Tuning a nanobody against a CdiI immunity protein

The surface this nanobody covered was mostly helical: a patch of aromatic and aliphatic side chains, edged by acidic residues and a short stretch of loop. It belongs to a CdiI immunity protein domain-containing protein from Actinomycetes, and the sequence used may be just one domain of it.

The target sequence: MISEGLQDFLTSYCGADEDMAETRRIMQGEAGAYFAPWLKPELDAAIADQSVSPEQARYLMSRRFGNAEEVAEWLAGLRREWFG

The starting nanobody: EVQLVESGGGLVQPGGSLRLSCAASGFTFTTYHDAWFRQAPGKEREGVSGIDSRFGFPYYADSVKGRFTISSDNAKNTVYLQMNSLRPEDTAVYYCARKDRIALKVHLLSSFGYWGKGTLVTVSS

Computed backbone of the complex, before any changes:
Amino acid sequence: MISEGLQDFLTSYCGADEDMAETRRIMQGEAGAYFAPWLKPELDAAIADQSVSPEQARYLMSRRFGNAEEVAEWLAGLRREWFG
Amino acid sequence: EVQLVESGGGLVQPGGSLRLSCAASGFTFTTYHDAWFRQAPGKEREGVSGIDSRFGFPYYADSVKGRFTISSDNAKNTVYLQMNSLRPEDTAVYYCARKDRIALKVHLLSSFGYWGKGTLVTVSS
């Protein structure tokens, strides 16, 4: 089960209507450094545990996935882009 | 009824300091972004600093970075702008604004739906 903080982050910054290329640019700067201490370990755990279901991804972000593995792969892409 | 009220403006010498306050009331949403904008005579209103209600991530315009500090006191529903090392070019009406969501991008005036009336800051020798 993911934290309220991670839920809020996904809802606020990762929704389907967000320009994710611009989010990537911002997260590769000061914002990423600010969020990394808590966000990086929480993303790592969510990816490893596949703890975001397709239903949660749709509820939080308005994004559609076929299964929890696809959600985890998408999150791993973001984690890689933002934090290396 | 929702309201944002700025205070703390005034006349100060170059190199001086002022602390602006923005008291919010009547808002029911708890996820929001607060920002300070300023407008000097004959110039466009510009973003100065911002802070979100959930994560506390601060934004500063390059022209004020290192001199201004934004902070919030959620218990008092108030956001502050500590302005140090003031310069004549900081002279402007300063506005508090709120949007009903948080965002990583805070530079667009049109994304803010709630505004205070402003407080005048004059920096002159």

Residues are numbered sequentially along each chain, without an antibody numbering scheme. Every structure and outcome here came from a computer's prediction of the interface, and none from a laboratory measurement.

The nanobody met the target mainly through its CDR2 and CDR3 loops. Each round made one edit to the template, meaning the best design so far, and was judged against it.

The first round changed the binder's phenylalanine 55, in CDR2, to methionine, and the modelled interaction became far weaker. The ring had rested against the target's Asp8, Phe9, Tyr13, Phe35 and Trp38, while its backbone hydrogen-bonded to Tyr34. The variant had no reliable placement on the target. A thin, flexible chain probably could not fill this aromatic pocket as a flat ring did.

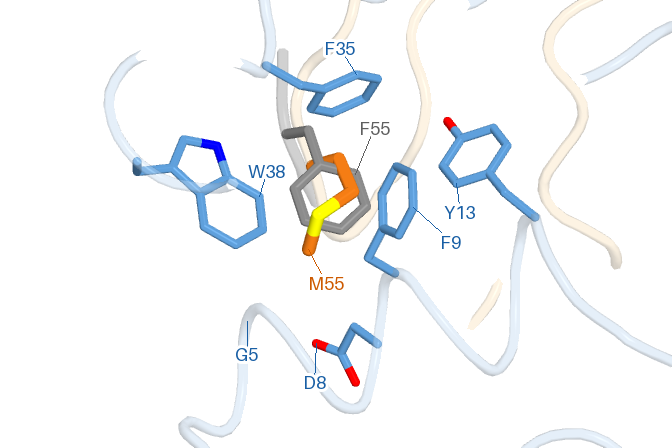
Phenylalanine 55 to methionine among the target's Phe9, Tyr13, Phe35 and Trp38, with the old side chain in gray, the new one in orange and target residues in blue. These views use one predicted model apiece and draw its polar contacts as dashes; a bond that most other predictions lack is treated as absent in the text.

Phenylalanine 57 to methionine, two residues along, ranked far worse. The original ring had covered the target's Glu30, Ala31, Tyr34 and Phe35, and without it the complex could not be modelled with confidence. Methionine is hydrophobic too, so greasiness alone seemed insufficient here.

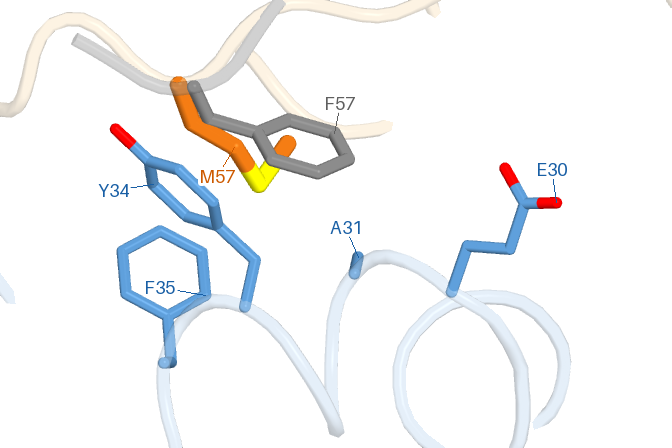
Phenylalanine 57 to methionine beside the target's Glu30, Ala31, Tyr34 and Phe35.

In CDR3, lysine 105 to glycine was predicted to be deleterious. The lysine had lain along the target's Glu22 and Ile26, and the variant's position was uncertain. Glycine removes a long side chain and a positive charge while loosening the backbone, and any of these might have mattered.

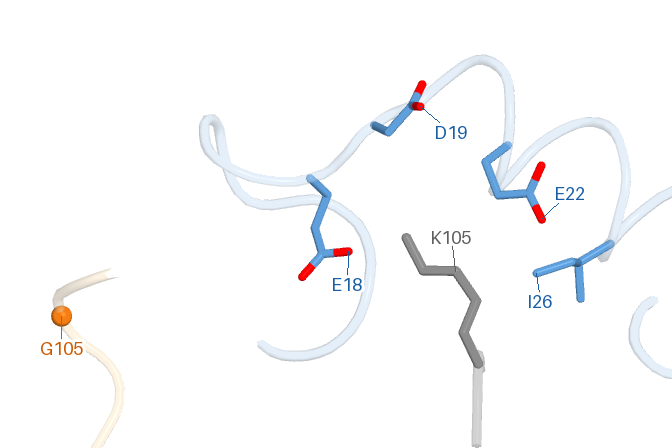
Lysine 105 to glycine, laid onto the earlier pose, near the target's Glu22 and Ile26.

Phenylalanine 57 to leucine made the modelled interaction much weaker. Where the ring had met the target's Tyr34 and Phe35, no dependable arrangement emerged. A branched side chain, like the unbranched one before it, apparently could not replace a broad aromatic face. The starting design remained the template.

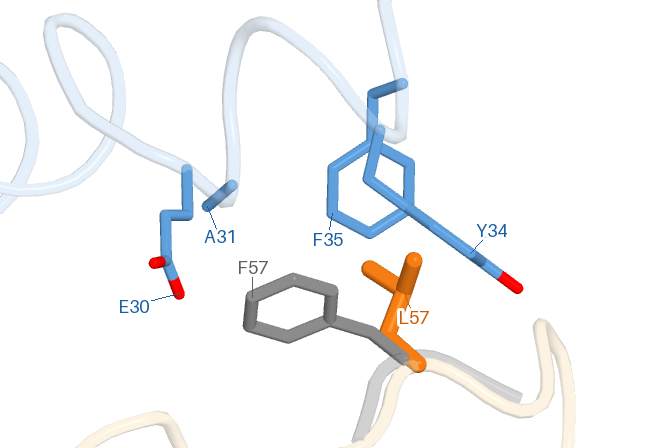
Phenylalanine 57 to leucine, laid onto the earlier pose, with the target's Glu30, Ala31, Tyr34 and Phe35.

With isoleucine 102 to methionine, in CDR3, the nanobody was expected to be a stronger binder, and this became the template. Isoleucine had touched the target's Ser12 and Tyr13, whereas methionine here held only Ser12. Elsewhere, the binder's Asp52 gained a hydrogen bond to Tyr13 and its Leu104 reached Phe35, while its Arg54 stopped packing against Asp8 and its Gly56 lost a backbone hydrogen bond to Tyr34. The unbranched chain may have let its neighbours settle better, though such mixed changes gave no firm explanation.

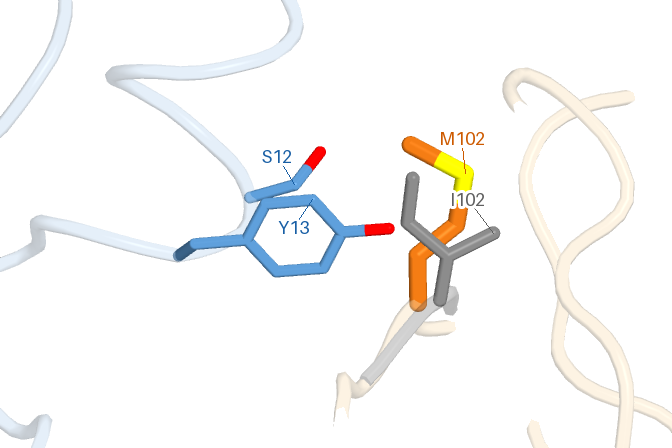
Isoleucine 102 to methionine next to the target's Ser12 and Tyr13.

Glycine 56 to tyrosine, between the CDR2 phenylalanines, ranked far worse. In this template the glycine only grazed the target's Tyr34, and the variant could not be placed reliably. A large, rigid ring may have been hard to accommodate without disturbing the rings on either side.

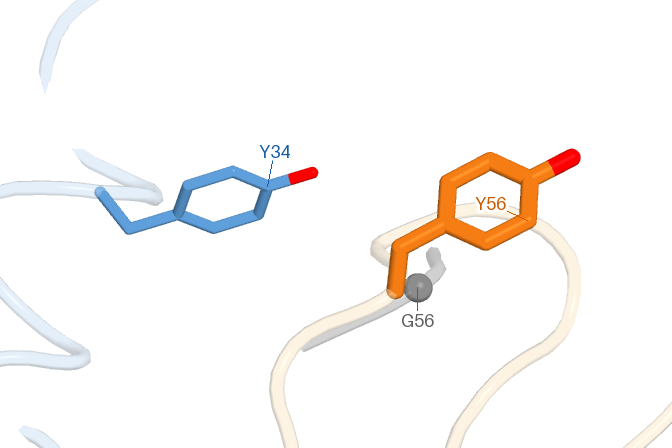
Glycine 56 to tyrosine near the target's Tyr34.

Arginine 101 to lysine, in CDR3, was predicted to be neutral, so the template kept its arginine. Both side chains formed salt bridges with Asp17 and Glu18 in the target's loop, and the binder's Arg54 regained its packing against Asp8 in the variant. Either long, positive side chain seemed to suit this acidic spot.

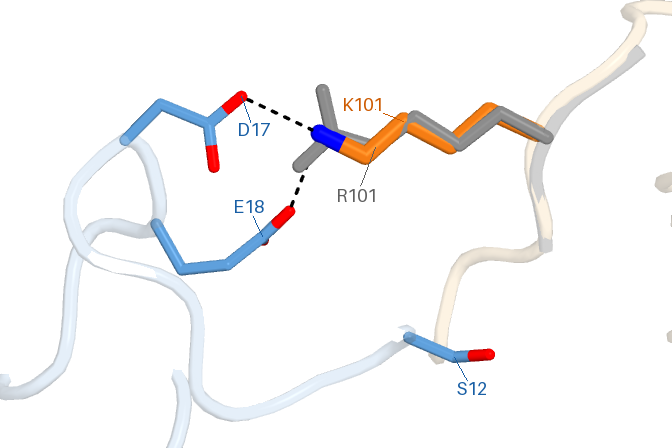
Arginine 101 to lysine with the target's Ser12, Asp17 and Glu18.

When aspartate 52 in CDR2 was changed to valine, the modelled interaction weakened sharply. The aspartate had leaned on the target's Tyr13 and hydrogen-bonded to it, and the variant gave no trustworthy complex. Valine's side chain cannot make that bond, and may also have supported the loop's shape less well.

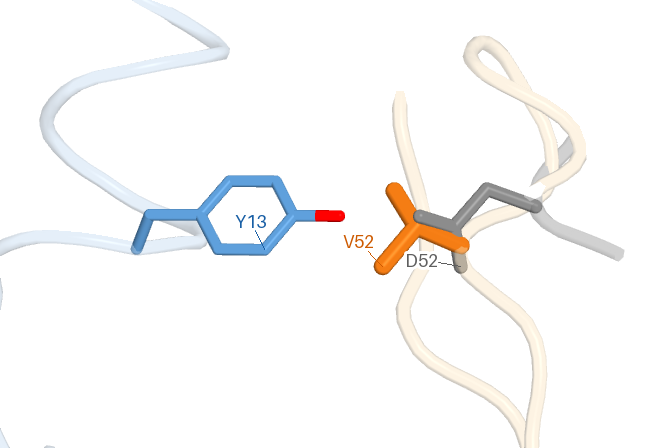
Aspartate 52 to valine beside the target's Tyr13.

Threonine 31 to leucine, in CDR1, was predicted to be beneficial. The threonine had made no consistent contact, but leucine reached the target's Asp8. The binder's Arg54 also packed against Asp8 again, and its Phe55 picked up Gly5. The longer side chain plausibly extended the interface along this helix and steadied CDR2. The template now carried both Leu31 and Met102.

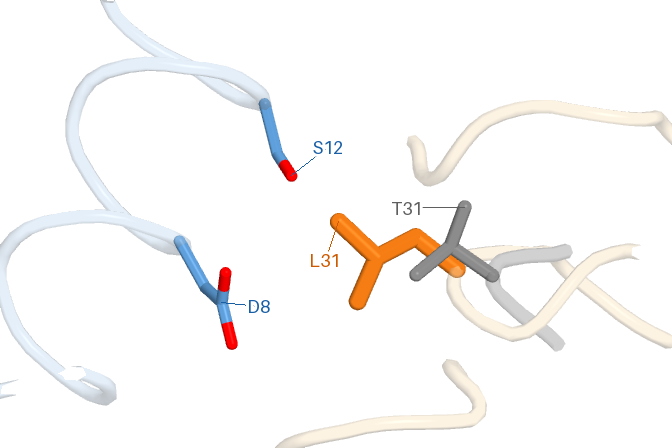
Threonine 31 to leucine near the target's Asp8 and Ser12.

Aspartate 52 to proline ranked far worse. The aspartate only brushed the target's Tyr13 in the new template, and although proline packed against it, the whole nanobody shifted. The binder's Arg54 gave up its packing and salt bridge at Asp8 for a salt bridge with Glu4, its Ser53 hydrogen-bonded to Asp8, and its Phe55 lost Phe9 while gaining Glu4. Taken with valine, this suggested that aspartate helped hold CDR2 in register.

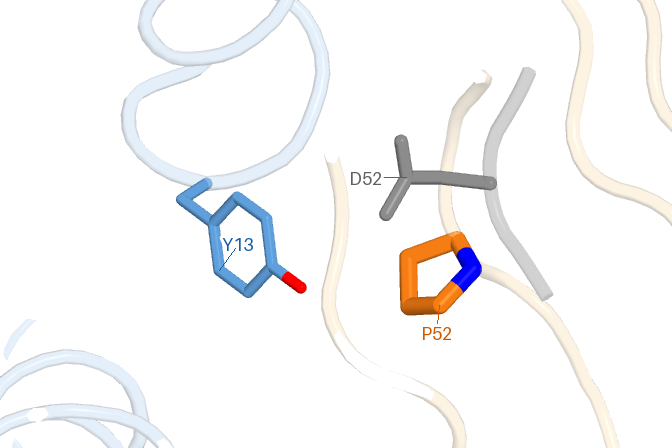
Aspartate 52 to proline at the target's Tyr13, with the old binder laid onto the new pose.

After arginine 101 to tyrosine, the design was expected to be a much weaker binder. The arginine had formed a salt bridge with the target's Asp17, and the variant found no convincing position. Since lysine had been tolerated, the missing positive charge was a likely cause.

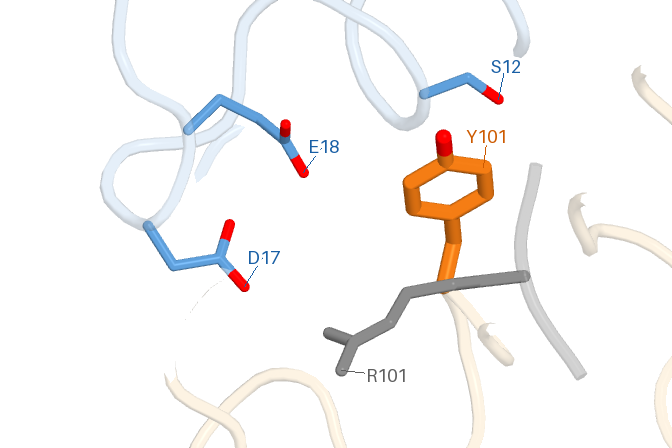
Arginine 101 to tyrosine with the target's Ser12, Asp17 and Glu18.

Phenylalanine 55 to glycine was predicted to be severely deleterious. The side chain that had spanned the target's Gly5, Asp8, Phe9, Tyr13, Phe35 and Trp38 was gone, and so was any well-defined complex. Glycine could in principle still make the backbone hydrogen bond to Tyr34, which pointed to the ring as the anchor.

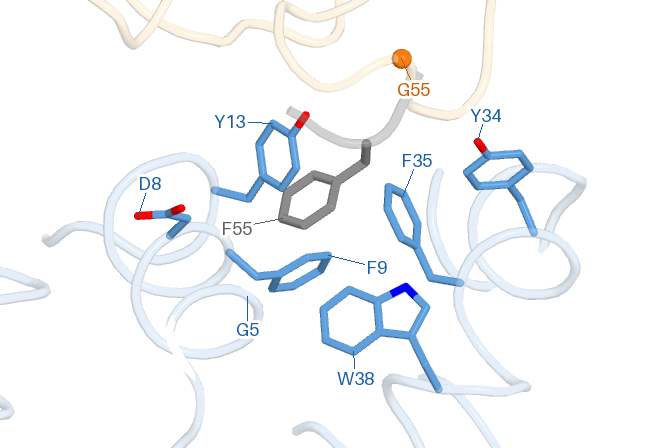
Phenylalanine 55 to glycine, laid onto the earlier pose, among the target's Phe9, Tyr13, Tyr34, Phe35 and Trp38.

The modelled interaction grew far weaker with phenylalanine 57 to glycine. No side chain remained to cover the target's Glu30, Ala31, Tyr34 and Phe35, and the nanobody's placement became uncertain. Together with methionine and leucine, this argued that the site needed a ring.

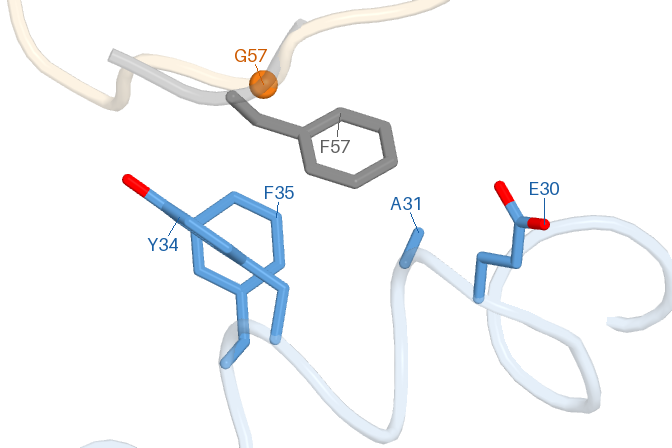
Phenylalanine 57 to glycine, laid onto the earlier pose, with the target's Glu30, Ala31, Tyr34 and Phe35.

Proline 58 to leucine, also in CDR2, ranked far worse. Proline had only skimmed the target's Tyr34, leucine made no lasting contact, and the binder's Phe55 lost touch with Gly5. Such small changes hardly explained the size of the drop. Proline restricts the backbone, so it may have been bracing the loop that presented both phenylalanines.

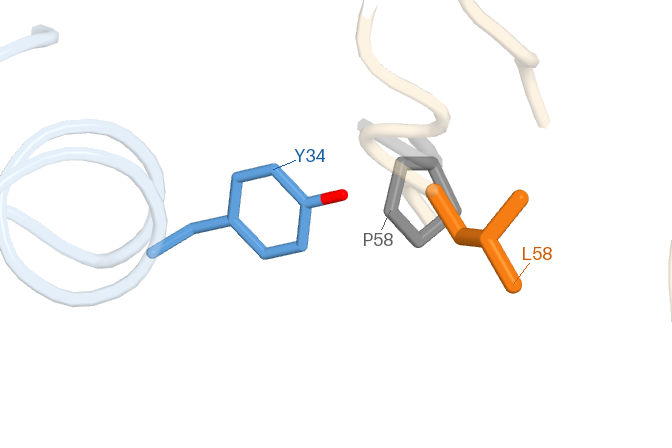
Proline 58 to leucine near the target's Tyr34.

Changing methionine 102 to leucine gave a weaker modelled interaction. In this template methionine packed against both Ser12 and Tyr13 of the target, and leucine did the same, so the contacts did not account for the difference. Leucine and the original isoleucine are both branched, which hinted that a slender, flexible chain fitted better.

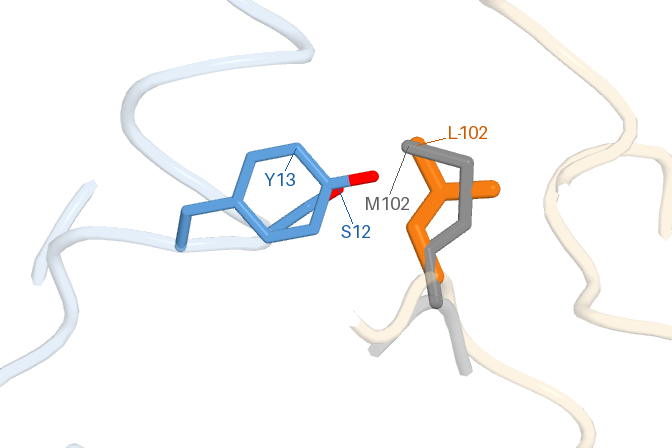
Methionine 102 to leucine next to the target's Ser12 and Tyr13.

Leucine 104 to alanine, in CDR3, was predicted to be strongly deleterious. Leucine had nestled among the target's Tyr13, Ile26 and Met27, while alanine made only glancing contact with Glu18, Glu22, Thr23 and Ile26. The binder's Met102 also came away from Tyr13. A methyl group was probably too small to hold the loop in this hydrophobic patch.

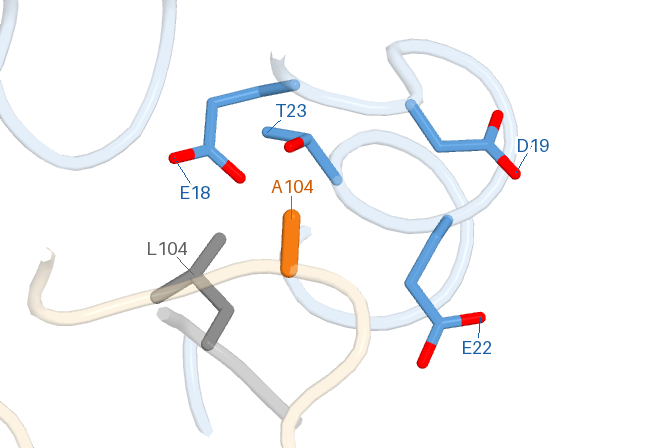
Leucine 104 to alanine near the target's Glu18, Asp19, Glu22 and Thr23, with the old binder laid onto the new pose.

Phenylalanine 55 to tryptophan ranked worse, though less drastically than methionine or glycine had. Tryptophan kept the target's aromatic cluster, Asp8 and the backbone hydrogen bond to Tyr34, but lost Gly5, and the binder's Arg54 no longer packed against Asp8. The pocket seemed to accept another aromatic while fitting the smaller ring better.

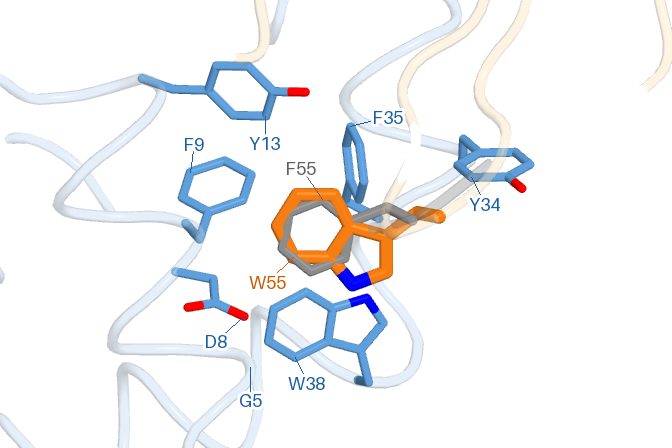
Phenylalanine 55 to tryptophan among the target's Gly5, Asp8, Phe9, Tyr13, Phe35 and Trp38.

Glycine 56 to leucine made the modelled interaction stronger, and the edit joined the template. The glycine's backbone hydrogen bond to the target's Tyr34 was present again by this stage, and leucine kept it without adding a contact, so the gain had no visible cause. Leucine may have limited the loop's flexibility while avoiding the rigid bulk of tyrosine.

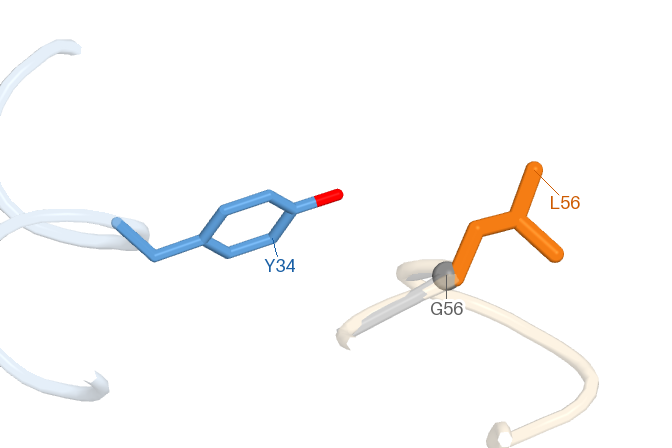
Glycine 56 to leucine near the target's Tyr34.

That design was the best overall, combining threonine 31 to leucine, glycine 56 to leucine and isoleucine 102 to methionine. It ranked far better than the starting nanobody, and its interface was predicted with confidence.

The final nanobody: EVQLVESGGGLVQPGGSLRLSCAASGFTFTLYHDAWFRQAPGKEREGVSGIDSRFLFPYYADSVKGRFTISSDNAKNTVYLQMNSLRPEDTAVYYCARKDRMALKVHLLSSFGYWGKGTLVTVSS

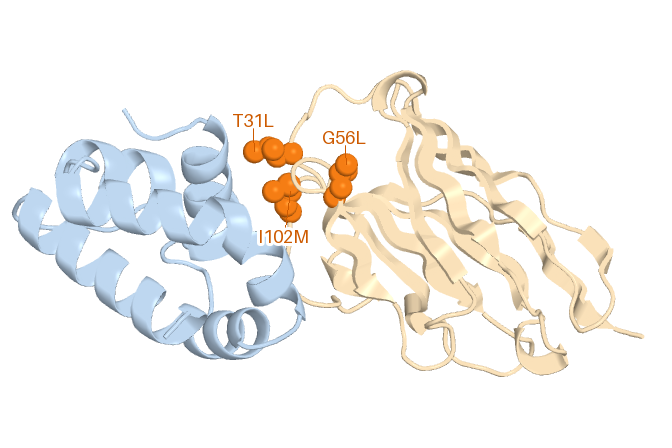
The whole final complex, with the target in pale blue, the binder in pale orange and the side chains that differ from the start as orange spheres.

For this target, the predictions favored a binder anchored by phenylalanines in CDR2: Phe55 in the pocket lined by the target's Phe9, Tyr13, Phe35 and Trp38, and Phe57 against its Ala31, Tyr34 and Phe35. They favored keeping the binder's Asp52 and Pro58, probably for loop shape, and placing leucine at 56. Beside the target's Asp8, the preferred design had leucine at 31 and the salt bridge from Arg54, which was never itself edited.

In CDR3, the predictions favored a positive side chain at 101 facing the target's Asp17, methionine at 102 over its Ser12 and Tyr13, a hydrophobic side chain as substantial as leucine at 104 against its Ile26 and Met27, and lysine at 105 along its Glu22. They weighed against replacing either phenylalanine, putting tyrosine at 56 or 101, using valine or proline at 52, branching the side chain at 102, and trimming back 104 or 105.